The target is a DNA polymerase beta-like region from Bacillota.

Target sequence: MPQGPNIVTPIVQAFLSALAAQGIQVERAMLFGSWARGEAKEGSDIDLLVVSPDFSGMPAWRRWEVLGKAAAQVMEPVEALAYSPEELDLCLEREGNFVRHVLTREQTIDYVGKSSEEEARAD

Starting binder: SREEIVKEIEKAAEKFNSFKTIFIIQLLQYLLSSKNSKDREKVVSRIKKILKKKYSKEFKEAVKRLLEKIEEVQNQ

The two are predicted to dock like this:
């Protein structure tokens, strides 16, 4: 049965902690794709868009190294795209840009180091 | 050299510029920098498992070549 995004919350939080351990303070952590839509099956990729000013000026290979280390530590299928806030703004200005599509046309859940669903959840 | 391999990884990322390939690119870059042999073995196994998914033959060949080069540098 498809599951809601609550299933992957601990995995996303572990991934963000792995980034924090490397000195990357994430300001936005937006889940998208099948998990965000509630359509995921067991083994579905966890699609994540992370935004941090700590990526500013960081060359692509260094970002890949940082993201790869975090992904290896959690050993789950987390697929993350990393942007600085400035790069995110530029993406949002371009028609047809994939990131703009995700943020304007798809359902997303922002974990900003914490689950926003925890605030919406009533006892 | 490590610098040459970094350039080759960057070329692969540019040539196979897609959302689905970037995860493998990230693992390859981490693998190049990792100094932990247990960790490297797990990462290699994970890359090989992911490659069983649907990817172009050209991309699979590029990844296999990169894995070989990374292993050579780490065994020197």
């Amino acid at each position: 049965m498809p599951q809601g995004p609550n299933i992957v919350t601990p995995i996303v939080q572990a991934f963000l902690s792995a980034l924090a351990a490397q000195g990357i303070q994430v300001e936005r952590a937006m889940l998208f794709g099948s998990w965000a839509r509630g359509e995921a099956k067991e083994g579905s990729d966890i699609d994540l868009l992370v935004v941090s000013p700590d990526f500013s000026g960081m060359p692509a290979w260094r970002r890949w190294e940082v993201l790869g280390k975090a992904a290896a530590q959690v050993m789950e299928p987390v697929e993350a795209l990393a942007y600085s806030p400035e790069e995110l703004d530029l993406c949002l200005e371009r028609e047809g840009n994939f990131v703009r599509h995700v943020l304007t046309r798809e359902q997303t859940i922002d974990y900003v180091g914490k689950s926003s669903e925890e605030e919406a959840r009533a006892d | 050299s490590r610098e040459e391999i970094v350039k080759e990884i960057e070329k692969a990322a540019e040539k196979f510029n897609s959302f689905k390939t970037i995860f493998i690119i990230q693992l390859l870059q981490y693998l190049l920098s990792s100094k932990n042999s247990k960790d490297r073995e797990k990462v290699v196994s994970r890359i090989k498992k992911i490659l069983k998914k649907k990817y172009s033959k050209e991309f699979k060949e590029a990844v296999k070549r990169l894995l070989e080069k990374i292993e050579e540098v780490q065994n020197q």

All structures and binding outcomes here come from computed predictions, not measurements.

Would Gln26Lys be a step backward for the starting binder, our first template? Gln26, on binder helix 2, touches target Trp64 and Leu67 and hydrogen-bonds to the backbone of Ala80. Yes, predicted binding worsens sharply. The variant cannot be placed reliably, perhaps because lysine trades a neutral amide for a charge among hydrophobic neighbors.

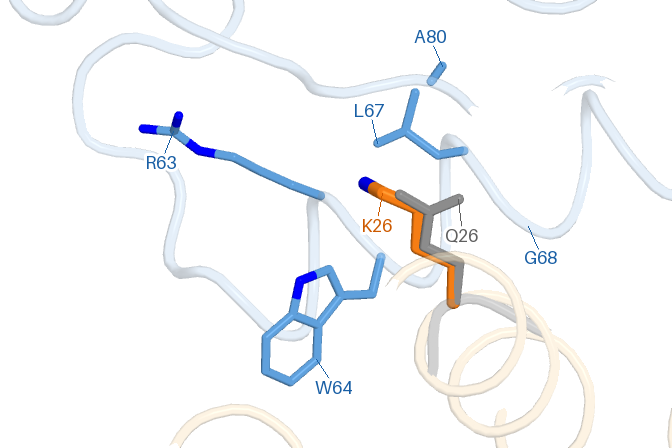
Gln26Lys overlaid on the template's pose near target Trp64, Leu67 and Ala80, with the old side chain gray, the new one orange and target residues blue. The close-ups each come from a single predicted structure, whose polar contacts are dashed; a bond that most other predictions lack is treated as absent in the text.

Does Gln26Ile, replacing the same amide beside target Trp64, Leu67 and Ala80, raise binding? It doesn't; it lowers predicted binding greatly. Again no dependable pose emerges. Isoleucine's side chain cannot hydrogen-bond, so the two variants together suggest that glutamine's particular link to the target backbone matters.

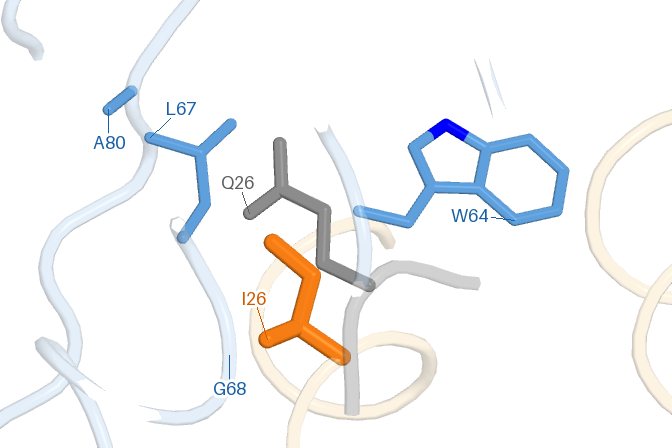
Gln26Ile with target Trp64, Leu67, Gly68 and Ala80.

What's the effect of Tyr30His, where the helix 2 tyrosine lies over target Gly68, Lys69 and Ala72? Strongly negative, as predicted. The binder's position becomes uncertain. Glycine and alanine leave a shallow patch on the target helix, which a smaller, more polar ring probably covers less well.

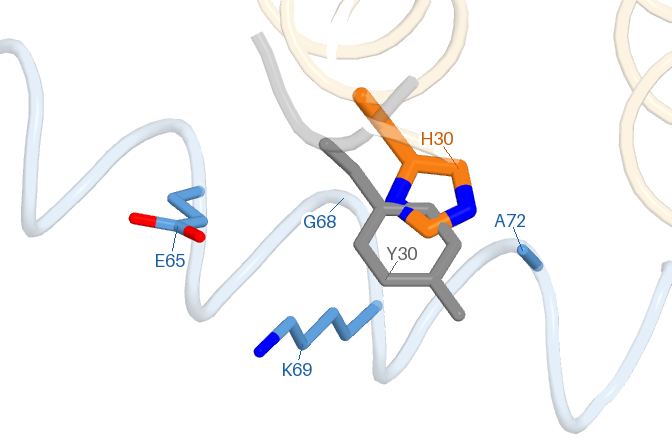
Tyr30His with target Glu65, Gly68, Lys69 and Ala72.

Would Ser33Met set the binder back? Ser33, further along helix 2, touches target Glu65 and hydrogen-bonds to it. Yes, the computed loss is large. With no trustworthy pose to inspect, a likely reason is that methionine adds bulk beside the carboxylate while removing its hydroxyl partner.

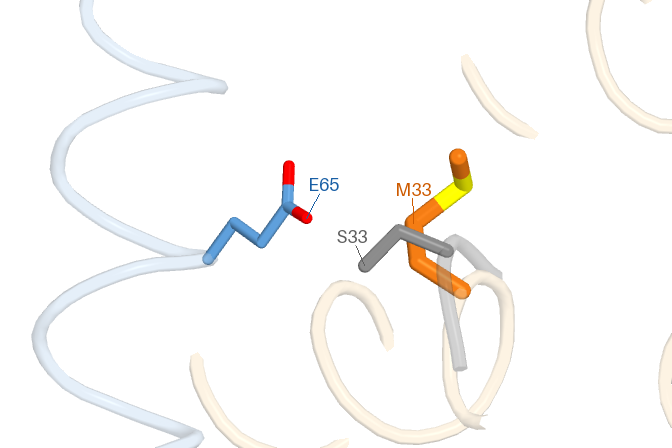
Ser33Met with target Glu65.

Can you say whether Phe19Trp raises binding? Phe19, early in helix 2, meets target Phe32, Asp47, Leu81 and Phe98. It doesn't; predicted binding falls. Tryptophan keeps Asp47 and Phe98 but loses Phe32 and Leu81, suggesting that the double ring is too bulky to settle into this site.

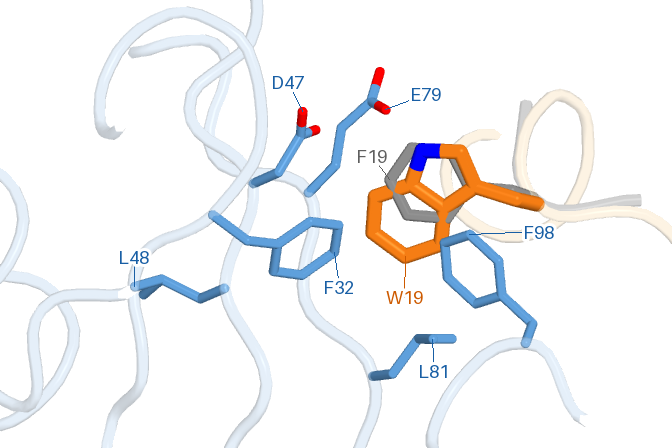
Phe19Trp with target Phe32, Asp47, Leu81 and Phe98.

What does Glu10Gly do to binding, given that Glu10 on helix 1 rests against target Trp64? The predicted effect is heavily negative, and the complex has no clear arrangement. Glycine removes the carbons that lay against the indole ring and may also loosen the helix.

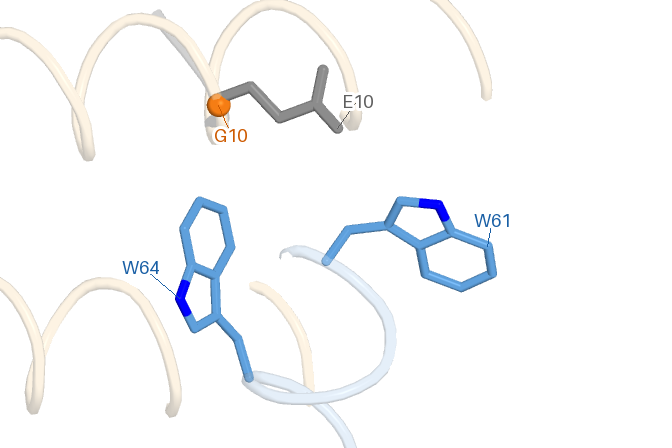
Glu10Gly overlaid on the template's pose near target Trp61 and Trp64.

Is Phe23Glu a step backward? The helix 2 phenylalanine contacts target Ala71 and the strand residues Val78 and Glu79. Yes, modelled binding is far worse. No convincing pose remains, plausibly because a hydrophobic ring gives way to a negative charge next to the target's own Glu79.

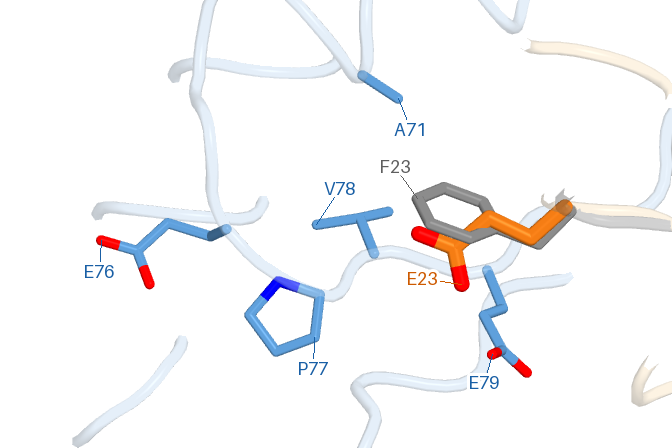
Phe23Glu overlaid on the template's pose near target Ala71, Val78 and Glu79.

Does Phe19Leu, exchanging the ring that meets target Phe32, Asp47, Leu81 and Phe98, raise binding? It does in the prediction, and this variant becomes the template. Leucine keeps only Phe32 and Leu81, while binder Phe23 gains target Pro77 and binder Leu27 gains target Ala72. A slimmer side chain may let helix 2 seat better, consistent with the result for tryptophan.

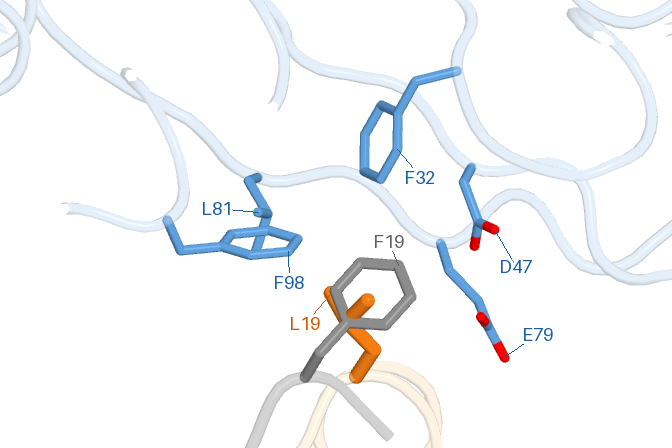
Phe19Leu with target Phe32, Asp47, Leu81 and Phe98.

What's the effect of Ile22Glu, at a helix 2 position that leans on target Trp64 in the new template? Very negative, by the computation. Glutamate touches target Leu81 instead. Losing hydrophobic cover for the tryptophan and putting a charge beside a leucine are both likely costs.

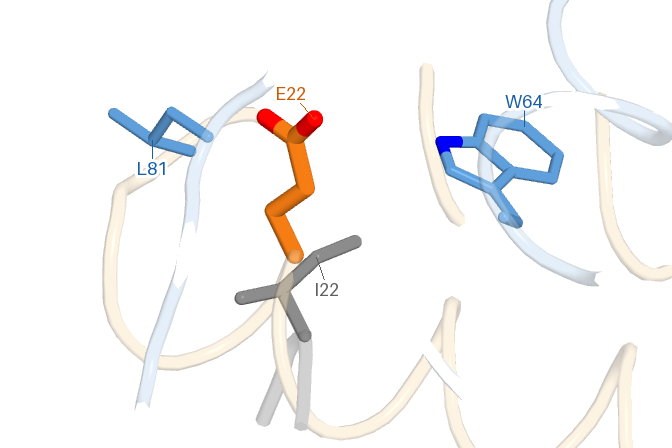
Ile22Glu with target Trp64 and Leu81.

Would Glu10Phe, swapping the glutamate against target Trp64 for an aromatic ring, be a step backward? Yes, predicted binding drops steeply, and the pose is unresolved. Since glycine also fared badly, the site may need a side chain of glutamate's size and flexibility, though the contacts cannot settle this.

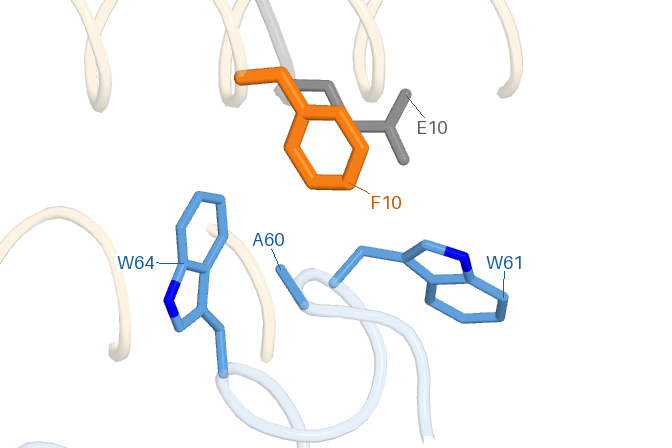
Glu10Phe with target Ala60, Trp61 and Trp64.

Can you say whether Lys20Arg strengthens binding? In the template, Lys20 on helix 2 forms a salt bridge with Asp45 in a target loop. It doesn't; it weakens predicted binding. Arginine makes no lasting contact with the target. The charge is the same, so the shape or reach of its tip probably suits this bridge less well.

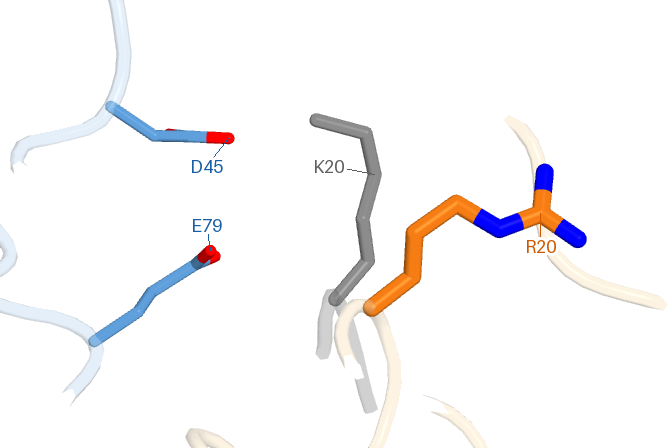
Lys20Arg with target Asp45 and Glu79.

What's the effect of Val6Leu, where the helix 1 valine touches target Trp61? Negative, and by a wide predicted margin. Leucine still touches Trp61, while binder Leu27 loses target Ala72. These modest contact changes do not explain so large a drop.

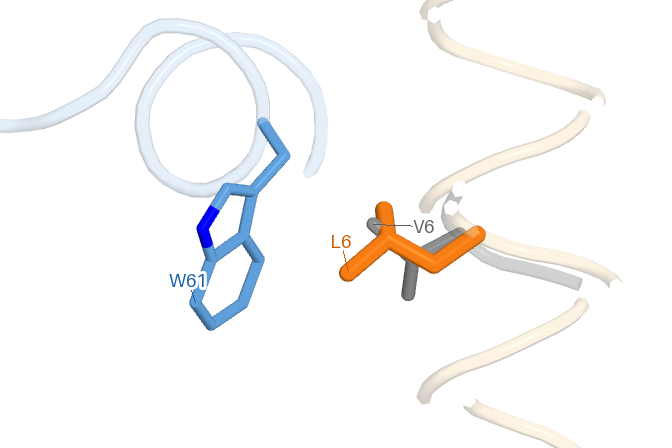
Val6Leu with target Trp61.

Would Ala13Ile cost the binder anything? Ala13 on helix 1 sits against target Trp64. Yes, expected binding is much poorer. The variant finds no reliable placement, suggesting that the space beside the indole admits a methyl group but not a larger, branched side chain.

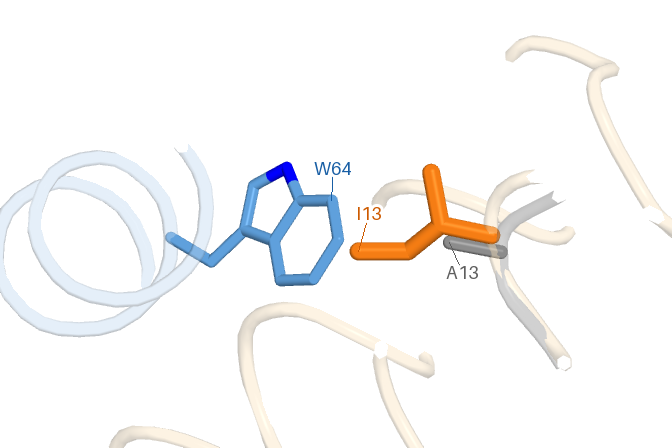
Ala13Ile overlaid on the template's pose near target Trp64.

Does Ile9Lys raise binding, at another helix 1 position in contact with target Trp64? It doesn't; it lowers computed binding severely. How the chains meet is left uncertain. Lysine probably disrupts the hydrophobic lining around the tryptophan by bringing a charge into it.

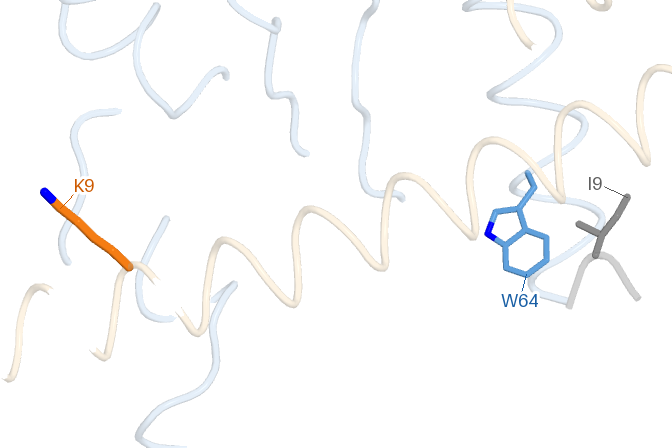
Ile9Lys overlaid on the template's pose near target Trp64.

What's the effect of Val6Arg, again replacing the valine beside target Trp61? Positive in the prediction, so the template now carries Val6Arg/Phe19Leu. Arginine touches Trp61, and binder Leu27 loses target Ala72. Leucine showed the same pattern, so the contacts don't explain the opposite outcomes. One possibility is that arginine's flat, charged tip interacts favorably with the indole.

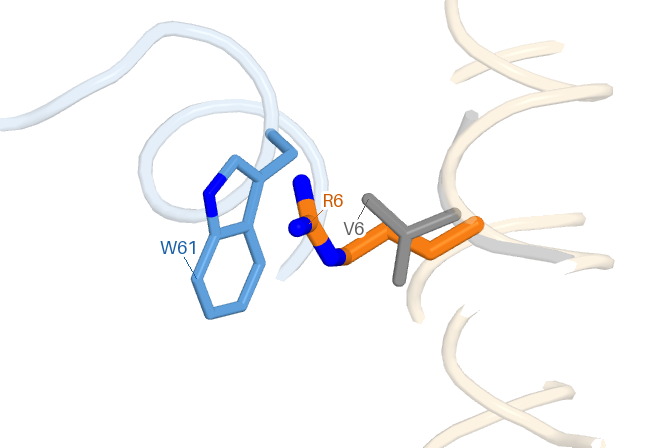
Val6Arg with target Trp61.

Would Leu19Lys be a step backward, given that the leucine nestles against target Phe32 and Leu81? No, more like standing still in predicted binding, and the template keeps leucine. Lysine holds on to Phe32, gives up Leu81 and forms a salt bridge with target Asp47. The ion pair may offset the lost hydrophobic contact.

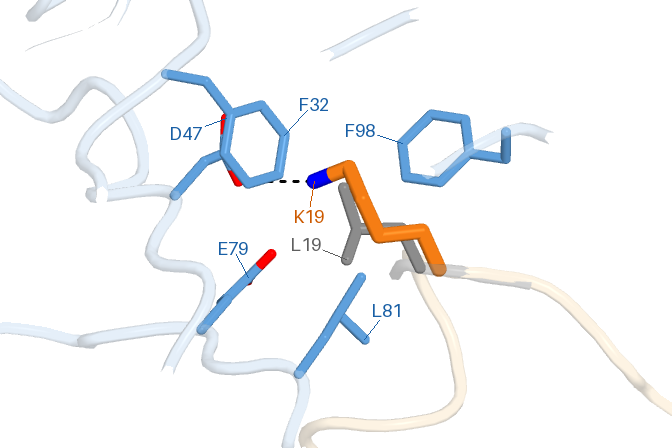
Leu19Lys with target Phe32, Asp47 and Leu81.

Can you say whether Arg46Tyr raises binding? Arg46, on helix 3, hydrogen-bonds to the backbone of target Ala71, Val74 and Glu76. It does, as modelled, and the mutation joins the template. Tyrosine gives up those bonds to lie against target Met75, and binder Leu27 regains target Ala72. Covering the methionine with a ring may be worth more than hydrogen bonds that must compete with water.

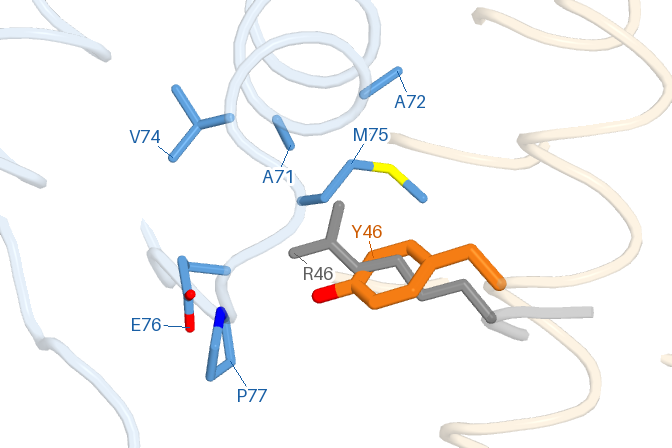
Arg46Tyr with target Ala71, Val74, Met75 and Glu76.

What's the effect of Gln29Arg, where the helix 2 glutamine touches target Trp61, Trp64 and Glu65? Sharply negative for predicted binding, with no credible pose. Although Glu65 offers an opposite charge, arginine may be too large to fit beside the two tryptophans.

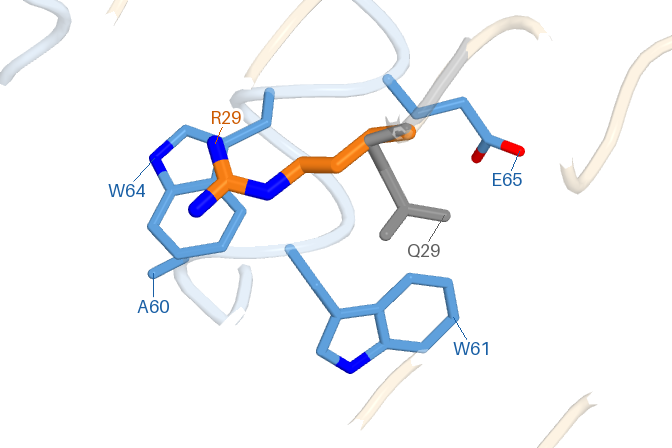
Gln29Arg overlaid on the template's pose near target Trp61, Trp64 and Glu65.

Would Gln29Ser, shortening that same side chain beside target Trp61, Trp64 and Glu65, set the binder back? No, predicted binding stays about level, and the template keeps glutamine. Serine retains Trp64 and Glu65 but not Trp61, and binder Ser33 loses its hydrogen bond to target Glu65. This position seems to tolerate shrinking better than growing. That hydrogen bond also appears dispensable here, so bulk may better explain the Ser33Met result.

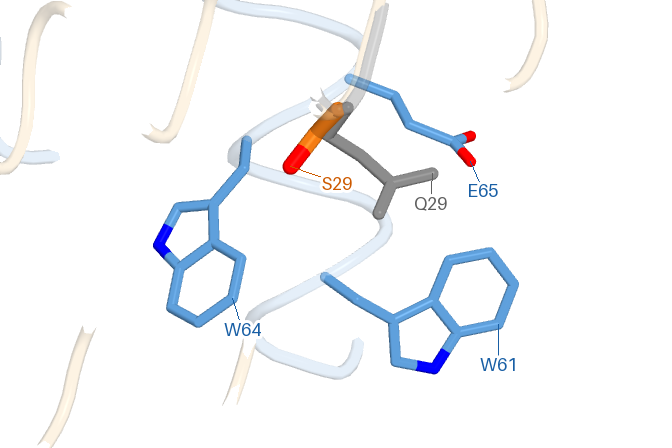
Gln29Ser with target Trp61, Trp64 and Glu65.

The best design overall is Val6Arg/Phe19Leu/Arg46Tyr, which has a confidently modelled interface and is predicted to bind far better than the starting binder.

Final binder: SREEIRKEIEKAAEKFNSLKTIFIIQLLQYLLSSKNSKDREKVVSYIKKILKKKYSKEFKEAVKRLLEKIEEVQNQ

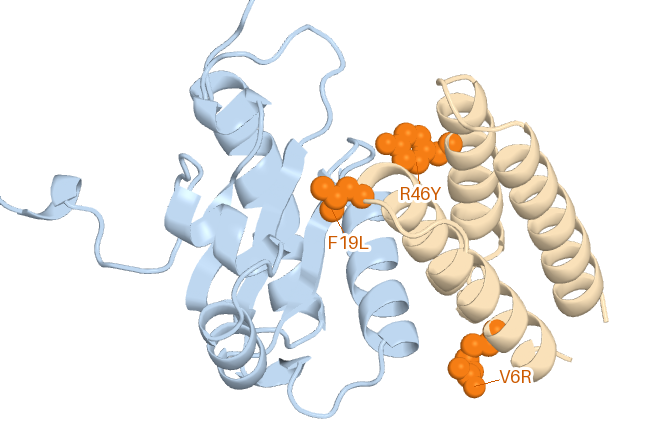
The whole final complex, with the target pale blue, the binder pale orange and the side chains that differ from the start as orange spheres.

The predictions favor a binder that closely surrounds target Trp64, using Ile9, Glu10 and Ala13 from helix 1 and Ile22, Ile25, Gln26 and Gln29 from helix 2. Keep binder positions 9 and 22 hydrophobic, 13 tiny and 10 a glutamate. Keep the amide at 26, which reaches the backbone of target Ala80, and a modest polar residue, glutamine or serine, at 29.

Around this center, they favor aromatic rings at binder position 23 against target Ala71 and Pro77 to Glu79, at 30 over target Gly68 to Ala72, and at 46 against target Met75. Binder position 19 does best with leucine or lysine beside target Phe32, and position 6 with arginine beside target Trp61. Serine suits binder position 33 near target Glu65. Lysine is preferred to arginine at 20, although in the final model it is binder Lys53 that pairs with target Asp45.

The predictions argue against charges at binder positions 9, 22, 23 and 26, and against extra bulk at 10, 13, 19, 29 and 33. They also warn against assuming that a similar side chain is a safe one, since Val6Leu and Lys20Arg both lower predicted binding.